# Shaping a minibinder against ribosome-binding factor A

The target is ribosome-binding factor A from a Chloroflexota bacterium, a member of a family that helps the small ribosomal subunit mature.

Target sequence: MSYRPQKIAAQLARELGQILAHEVSDPRLQQLIITRVTVSGDLKHARVLYGAPGSMADGQRLQATVSNAAGFLRHRVGQVMRIKLVPILDFRPDRGYWEGMDTVELLAQLESDAEPGDG

The binder is a helical protein of 90 residues.

Starting sequence: MEEEFKELIKEAKELGLYRLAEVVEEFYEYVKEHEEEKDEYDRRFIRLIRLGMRKFPPEEREERLEKFAIVLLRILEYNGYKEFFKILSR

Folding the sequences together gives this model.
Amino acid sequence: MSYRPQKIAAQLARELGQILAHEVSDPRLQQLIITRVTVSGDLKHARVLYGAPGSMADGQRLQATVSNAAGFLRHRVGQVMRIKLVPILDFRPDRGYWEGMDTVELLAQLESDAEPGDG
Amino acid sequence: MEEEFKELIKEAKELGLYRLAEVVEEFYEYVKEHEEEKDEYDRRFIRLIRLGMRKFPPEEREERLEKFAIVLLRILEYNGYKEFFKILSR
Repeated sequence: MSYRPQKIAAQLARELGQILAHEVSDPRLQQLIITRVTVSGDLKHARVLYGAPGSMADGQRLQATVSNAAGFLRHRVGQVMRIKLVPILDFRPDRGYWEGMDTVELLAQLESDAEPGDG
Repeated sequence: MEEEFKELIKEAKELGLYRLAEVVEEFYEYVKEHEEEKDEYDRRFIRLIRLGMRKFPPEEREERLEKFAIVLLRILEYNGYKEFFKILSR
């Protein structure tokens, strides 16, 4: 049985999202949004990128909190995923998430300014 | 909605934005596979992509729009429509 890092990464992202939303009592962690998971070629490490409500600075402040929970999250993932090797989780804020949110806000403003009646 | 997604994909391809078109195709497949009621937020997603194709400088727009679309698709896929709606209602 061979696993591709991409398939493991996708399943890991889904399971982490569910665990954070439903199995963690810390409300700061419940607000995390998983945006990308990459798994190393040897399947031993996973980089988990996240976003959160608020500013990028707010999300950066959560890094220590979620990293302190990484062992618990890894354990739960191991229980729900039936893989032989569970990657070590390395949580990092996703700069792209806040760039995306800035894009949403910019386009929403442009959309408002471009209302059909103004033409 | 299927006509609107297909039209957006065609427009992106005509502008040479093939990576964006691929992300939009994946988005459409997700929406179709998890078929719910028609949704104003899917229409707003399409509108925002179109607006970005017009307003962003050509040298930046594919990277910006691809990142935007990927983030929204990942949020939808991993966190569900509730989180997607929150973001698009801002």

The site spans a helical stretch of the target from G96 to A114, a strand from I33 to R36, and an earlier helix bearing A13 and R14. The binder's helix 3 faces L107, L110 and E111, its helix 4 runs from T103 past Y97 to the strand, and helix 5 meets M101.

All structures here are predicted, and every verdict on binding is calculated from them, with nothing measured. Each round edits the best design so far, which I call the template. Edits always refer to binder residues.

## The central helices and their connecting loop

Round 1 is L48W/G52F, in helix 3. L48 rests on the target's L107, which G52 only grazes. Once these edits are made, the predicted interaction is severely undermined. No reliable bound arrangement emerges, so there are no new contacts to read. Two large rings may simply be too much bulk where the helices approach closely.

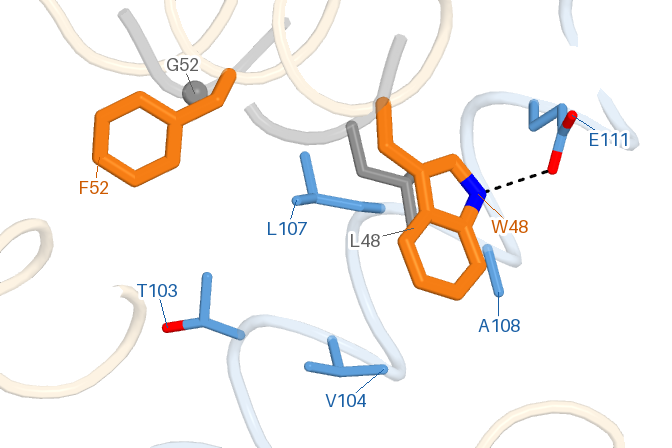
L48W/G52F near the target's V104, L107 and E111, with old side chains in gray, new ones in orange and target residues in blue. In every panel, a dashed line is a polar contact in that particular model; some don't hold up in repeat predictions, and the text doesn't count them.

Round 2 tries V71A/R74P in helix 4, where V71 lies against the target's Y97 and R74 against T35. The pair is likely a setback. A71 only brushes G96 and G100, while P74 still meets T35. Alanine gives up hydrophobic surface and proline tends to disrupt a helix, so either could be responsible.

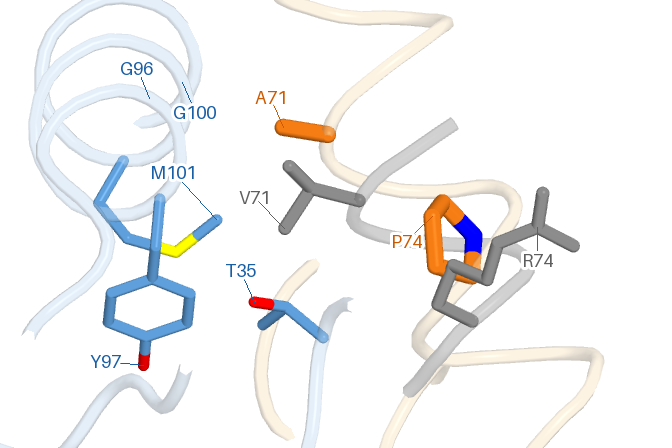
V71A/R74P with the target's T35, G96, Y97 and G100.

Round 3 is R44M/F56H. R44, in helix 3, forms a salt bridge with the target's E111, and F56, in the following loop, covers T103, L106 and L107. With this pair, affinity will probably fall sharply. The binder finds no convincing placement. I suspect the lost charge pair, the more polar ring facing leucines, or both.

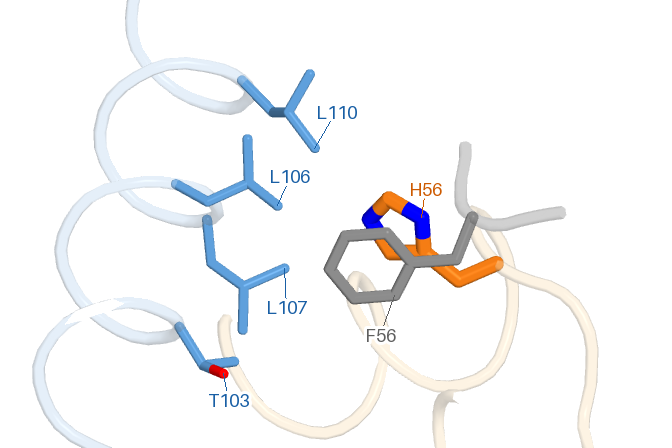
F56H beside the target's T103, L106, L107 and L110.

Round 4, F56L/I75V, changes that same phenylalanine along with I75, a helix 4 residue resting on the target's Y97. With these edits, the binder's predicted hold tightens, and both enter the template. L56 contacts L106 and V75 contacts I33. Elsewhere, the binder's R64 gains L106, F68 gains L107 and N79 gains I33, while L51 leaves L107. Smaller side chains that remain hydrophobic may let helix 4 settle better.

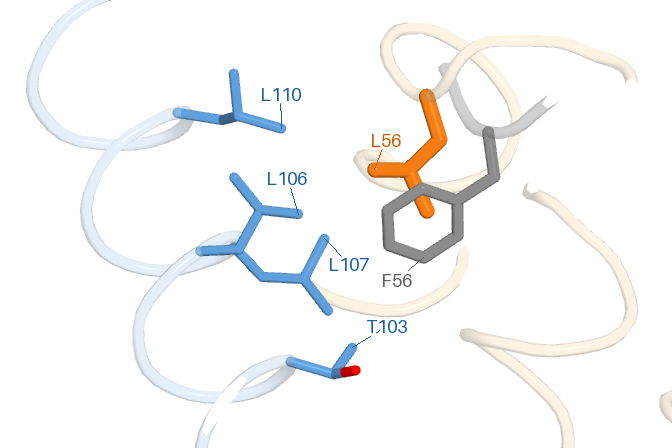
F56L with the target's T103, L106, L107 and L110.

## Helix 3 and the target's C-terminal end

Round 5 tests K55Q/R90H. In the current template, K55 of helix 3 pairs with the target's D118, and the binder's terminal R90 pairs with E105. After the edits, the predicted interaction is about as strong as before, and the template stays. Q55 lies on L110, which the binder's L51 no longer contacts, and H90 just reaches M101. Both salt bridges seem dispensable, perhaps because exposed pairs near chain ends contribute little.

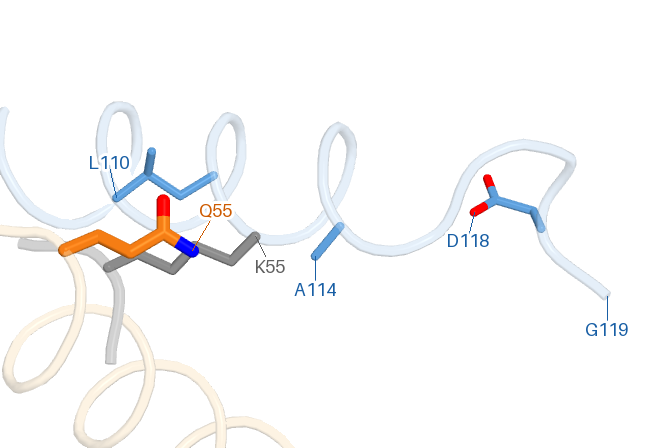
K55Q near the target's L110, A114 and D118.

Round 6 is L51Y/E83D. L51, in helix 3, sits against the target's L110 and E111, while E83 in helix 5 skims I33. This is likely a major setback. Y51 loses the leucine's packing and only grazes L107, and D83 makes no lasting contact. A rigid aromatic ring at 51 may fit this surface poorly.

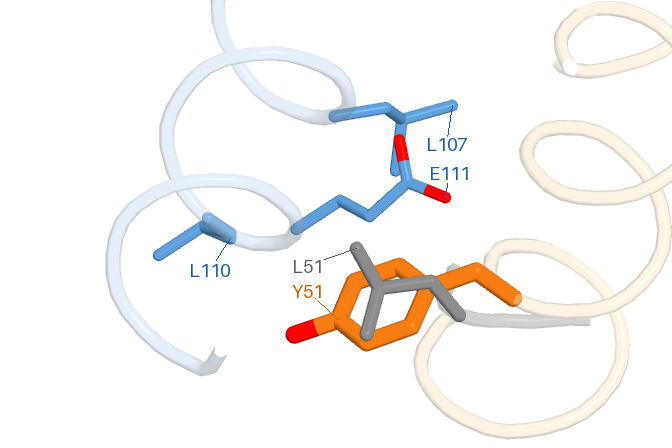
L51Y with the target's L107, L110 and E111.

Round 7, L51M/K55G, replaces the leucine on L110 and E111 and the lysine paired with D118. Here affinity will probably decrease. M51 keeps both of its neighbors, but G55 hardly reaches L110, and the binder's R64 trades L106 for a hydrogen bond to T103. Since glutamine was tolerated at 55, I would suspect glycine's weak helix propensity before the lost charge, though the methionine may contribute.

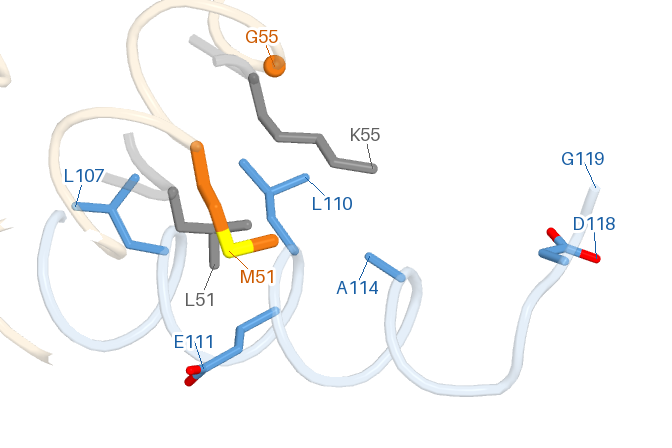
L51M/K55G alongside the target's L110, E111 and D118.

Round 8 is R44E/K55D, reversing the charges that pair with the target's E111 and D118. With both reversed, the modelled hold loosens. E44 has no stable partner, D55 lies on L110, and the binder's L51 shifts from L110 to L107. This end of the target is rich in acids, so repulsion is a plausible cause.

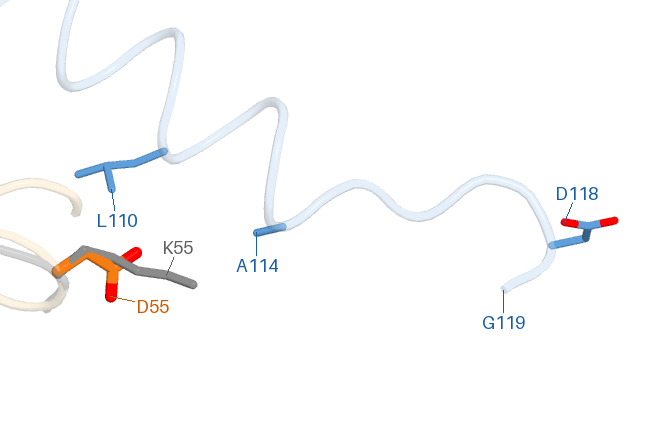
K55D near the target's L110, A114 and D118.

## The surface around L107

Round 9 tries L65Q/F68V in helix 4. L65 only brushes the target's L107, whereas F68 spreads across T103, V104 and L107. Once these are made, the computed interaction is badly weakened, and the complex has no dependable pose. Valine is probably too short to cover that patch, and glutamine may also disturb the hydrophobic packing nearby.

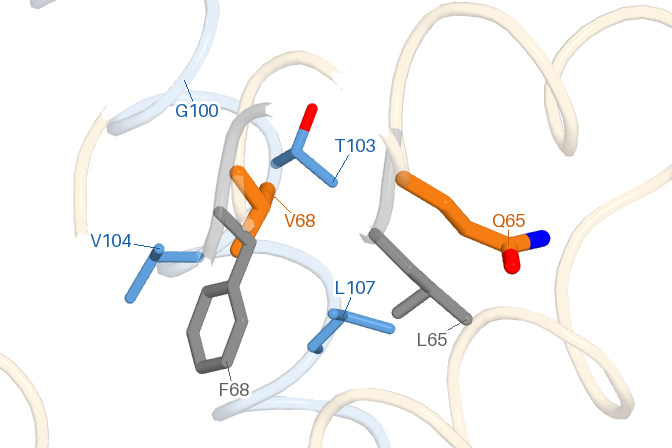
L65Q/F68V with the target's G100, T103, V104 and L107.

Round 10 is R47L/L51F, both in helix 3. R47 is only lightly in touch with the target's E111 in this template, and L51 meets L110 and E111. The pair is likely a large step backward. L47 makes no consistent contact and F51 keeps only L110. The binder's L56 and R64 both leave L106, with R64 hydrogen bonding to T103. As with tyrosine, a ring at 51 looks awkward, although removing a positive charge near E111 could also matter.

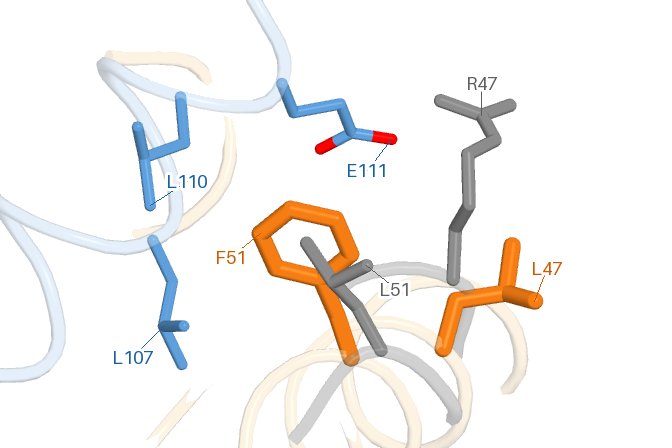
R47L/L51F beside the target's L107, L110 and E111.

Round 11, L51I/F68M, changes the leucine on L110 and E111 and the phenylalanine on T103, V104 and L107. With this combination, affinity will probably rise substantially, and it becomes the template. I51 rests on E111, and M68 keeps the phenylalanine's partners. The binder's L72 now reaches V104, V75 adds Y97, and R64 hydrogen bonds to T103, while L56 and R64 leave L106. Methionine has reach that valine lacks and is more pliable than a ring, which may seat helix 4 more closely. Its share cannot be separated from the isoleucine's.

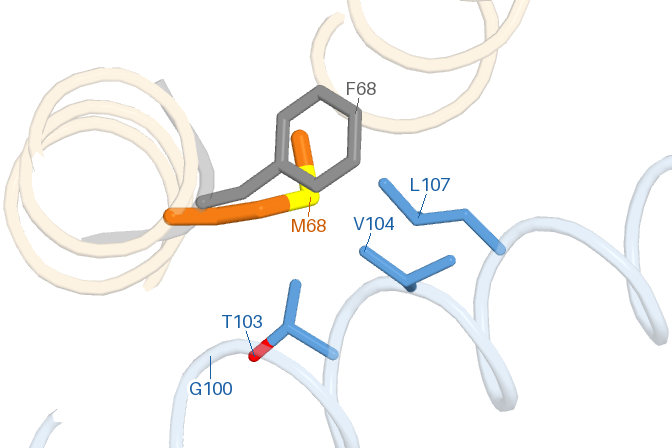
F68M with the target's G100, T103, V104 and L107.

## The strand and its surroundings

Round 12 is K38Y/E83A. K38, in helix 3, has no regular contact with the target, and E83 only skims I33. With these edits, the predicted hold tightens, and both are carried forward. Neither new side chain makes a lasting contact, and the binder's K55 comes away from L110. The contacts do not explain this gain.

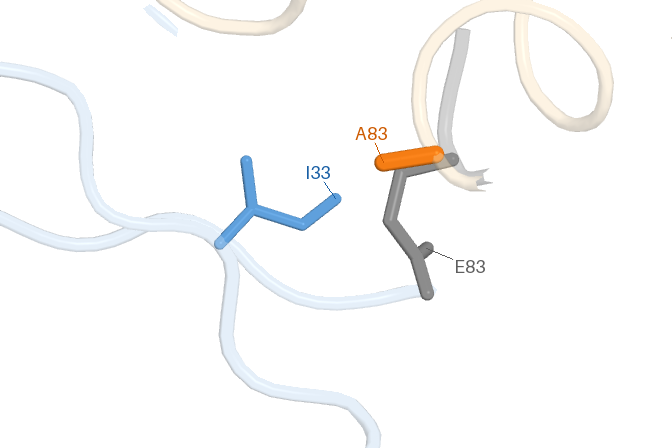
E83A near the target's I33.

Round 13 tests I70E/R74P in helix 4. I70 has no steady partner on the target, and R74 lies on T35. Once the pair is in place, the modelled interaction is undermined. E70 also stays clear, and P74 retains T35. The binder's L48 gains E111, and L56 and R64 regain L106, but the R64–T103 hydrogen bond and L72–V104 packing disappear. Proline may be distorting the helix, as suspected in round 2.

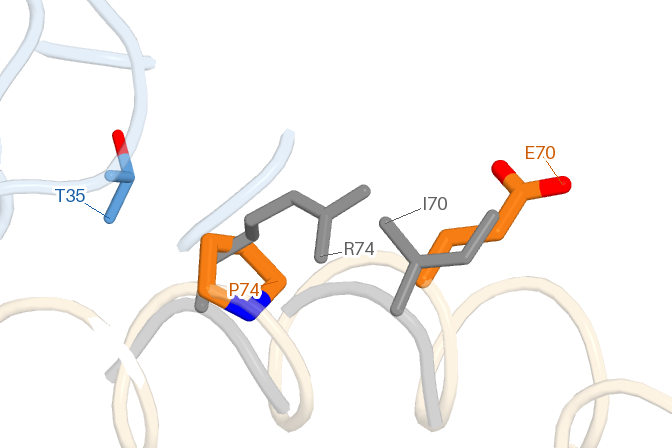
I70E/R74P with the target's T35.

Round 14 is L65Y/R74Q, replacing the leucine that grazes the target's L107 and the arginine on T35. This is likely a serious setback. Y65 and Q74 keep much the same contacts, and helix 3 picks up packing on L110 and E111. Helix 4, however, loses its R64–T103, L72–V104 and V75–Y97 contacts. The bulkier tyrosine may shift that helix, or arginine may offer something at 74 that glutamine cannot.

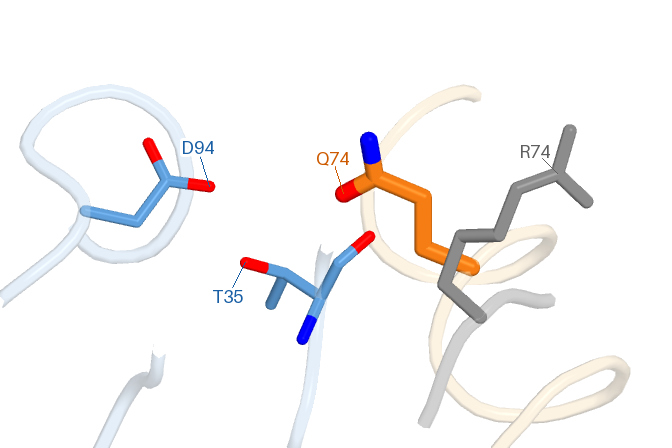
R74Q near the target's T35 and D94.

Round 15, R74S/I87K, changes that arginine together with I87, which rests on the target's M101 from helix 5. In this case, affinity will probably drop steeply. S74 stays on T35 and hydrogen bonds to its backbone, but K87 loses M101. The binder's V71 and F84 take up M101 and K67 pairs with E99, yet V75 leaves I33 and Y97, and E77 loses its salt bridge to the target's R14. A charge facing methionine is a likely liability, and serine's new bond does not appear to make up for the losses.

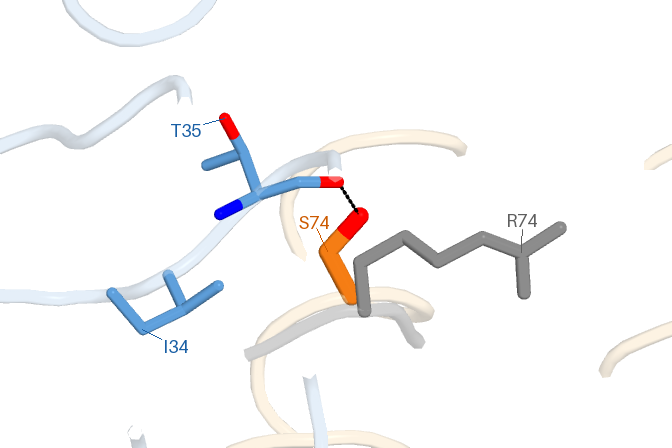
R74S beside the target's I34 and T35.

Round 16 is R64H/Y78L, in helix 4. R64 hydrogen bonds to the target's T103, and Y78 spans A13, R14, I34 and T35. With these edits, the computed hold loosens. H64 only brushes T103, and L78 keeps the tyrosine's partners except R14. The E77–R14 salt bridge goes, and the binder's R74 leaves T35 to sit near the like-charged R36. Both replacements probably lack the reach of the originals.

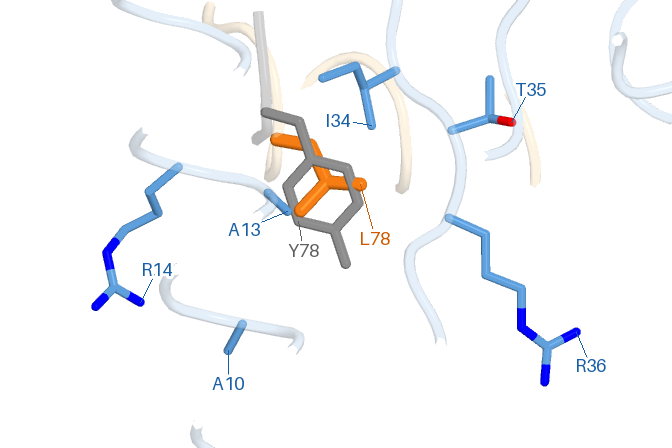
Y78L with the target's A13, R14, I34, T35 and R36.

## What the target asks of a binder

The best design is the template from round 12, carrying K38Y/L51I/F56L/F68M/I75V/E83A. Its interface is confidently modelled, and it is predicted to bind far better than the start.

Final sequence: MEEEFKELIKEAKELGLYRLAEVVEEFYEYVKEHEEEYDEYDRRFIRLIRIGMRKLPPEEREERLEKMAIVLLRVLEYNGYKAFFKILSR

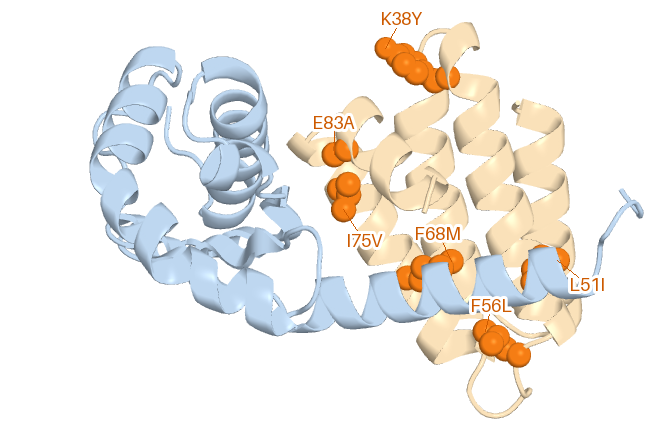
The whole final complex, with the target in pale blue, the binder in pale orange and side chains that differ from the start as orange spheres.

Because the edits came in pairs, preferences at single positions remain inferences. The predictions favor a hydrophobic center built from moderately sized, nonaromatic side chains. The binder's L48 and L56 meet L107, I51 meets L110 and E111, and a long, pliable M68 covers T103, V104 and L107. Along helix 4, V71, L72 and V75 extend this surface over Y97, V104 and I33, while I87 in helix 5 covers M101.

Around that center, they favor positive R44 and R47 facing the target's E111, and R64 reaching T103. Near the strand, they favor R74 on T35, a broad Y78 bridging strand and helix, N79 bonded to the I34 backbone, and E77 paired with the target's R14. The salt bridges from binder positions 55 and 90 appear optional.

The predictions argue against aromatic bulk at 48, 51 and 52, a short side chain at 68, polar or charged replacements at 56 and 87, acids facing the target's acidic end, and new prolines or glycines in the contacting helices. Leucine at 65 and arginine at 74 are best left in place, since every pair that altered either is predicted to bind less well.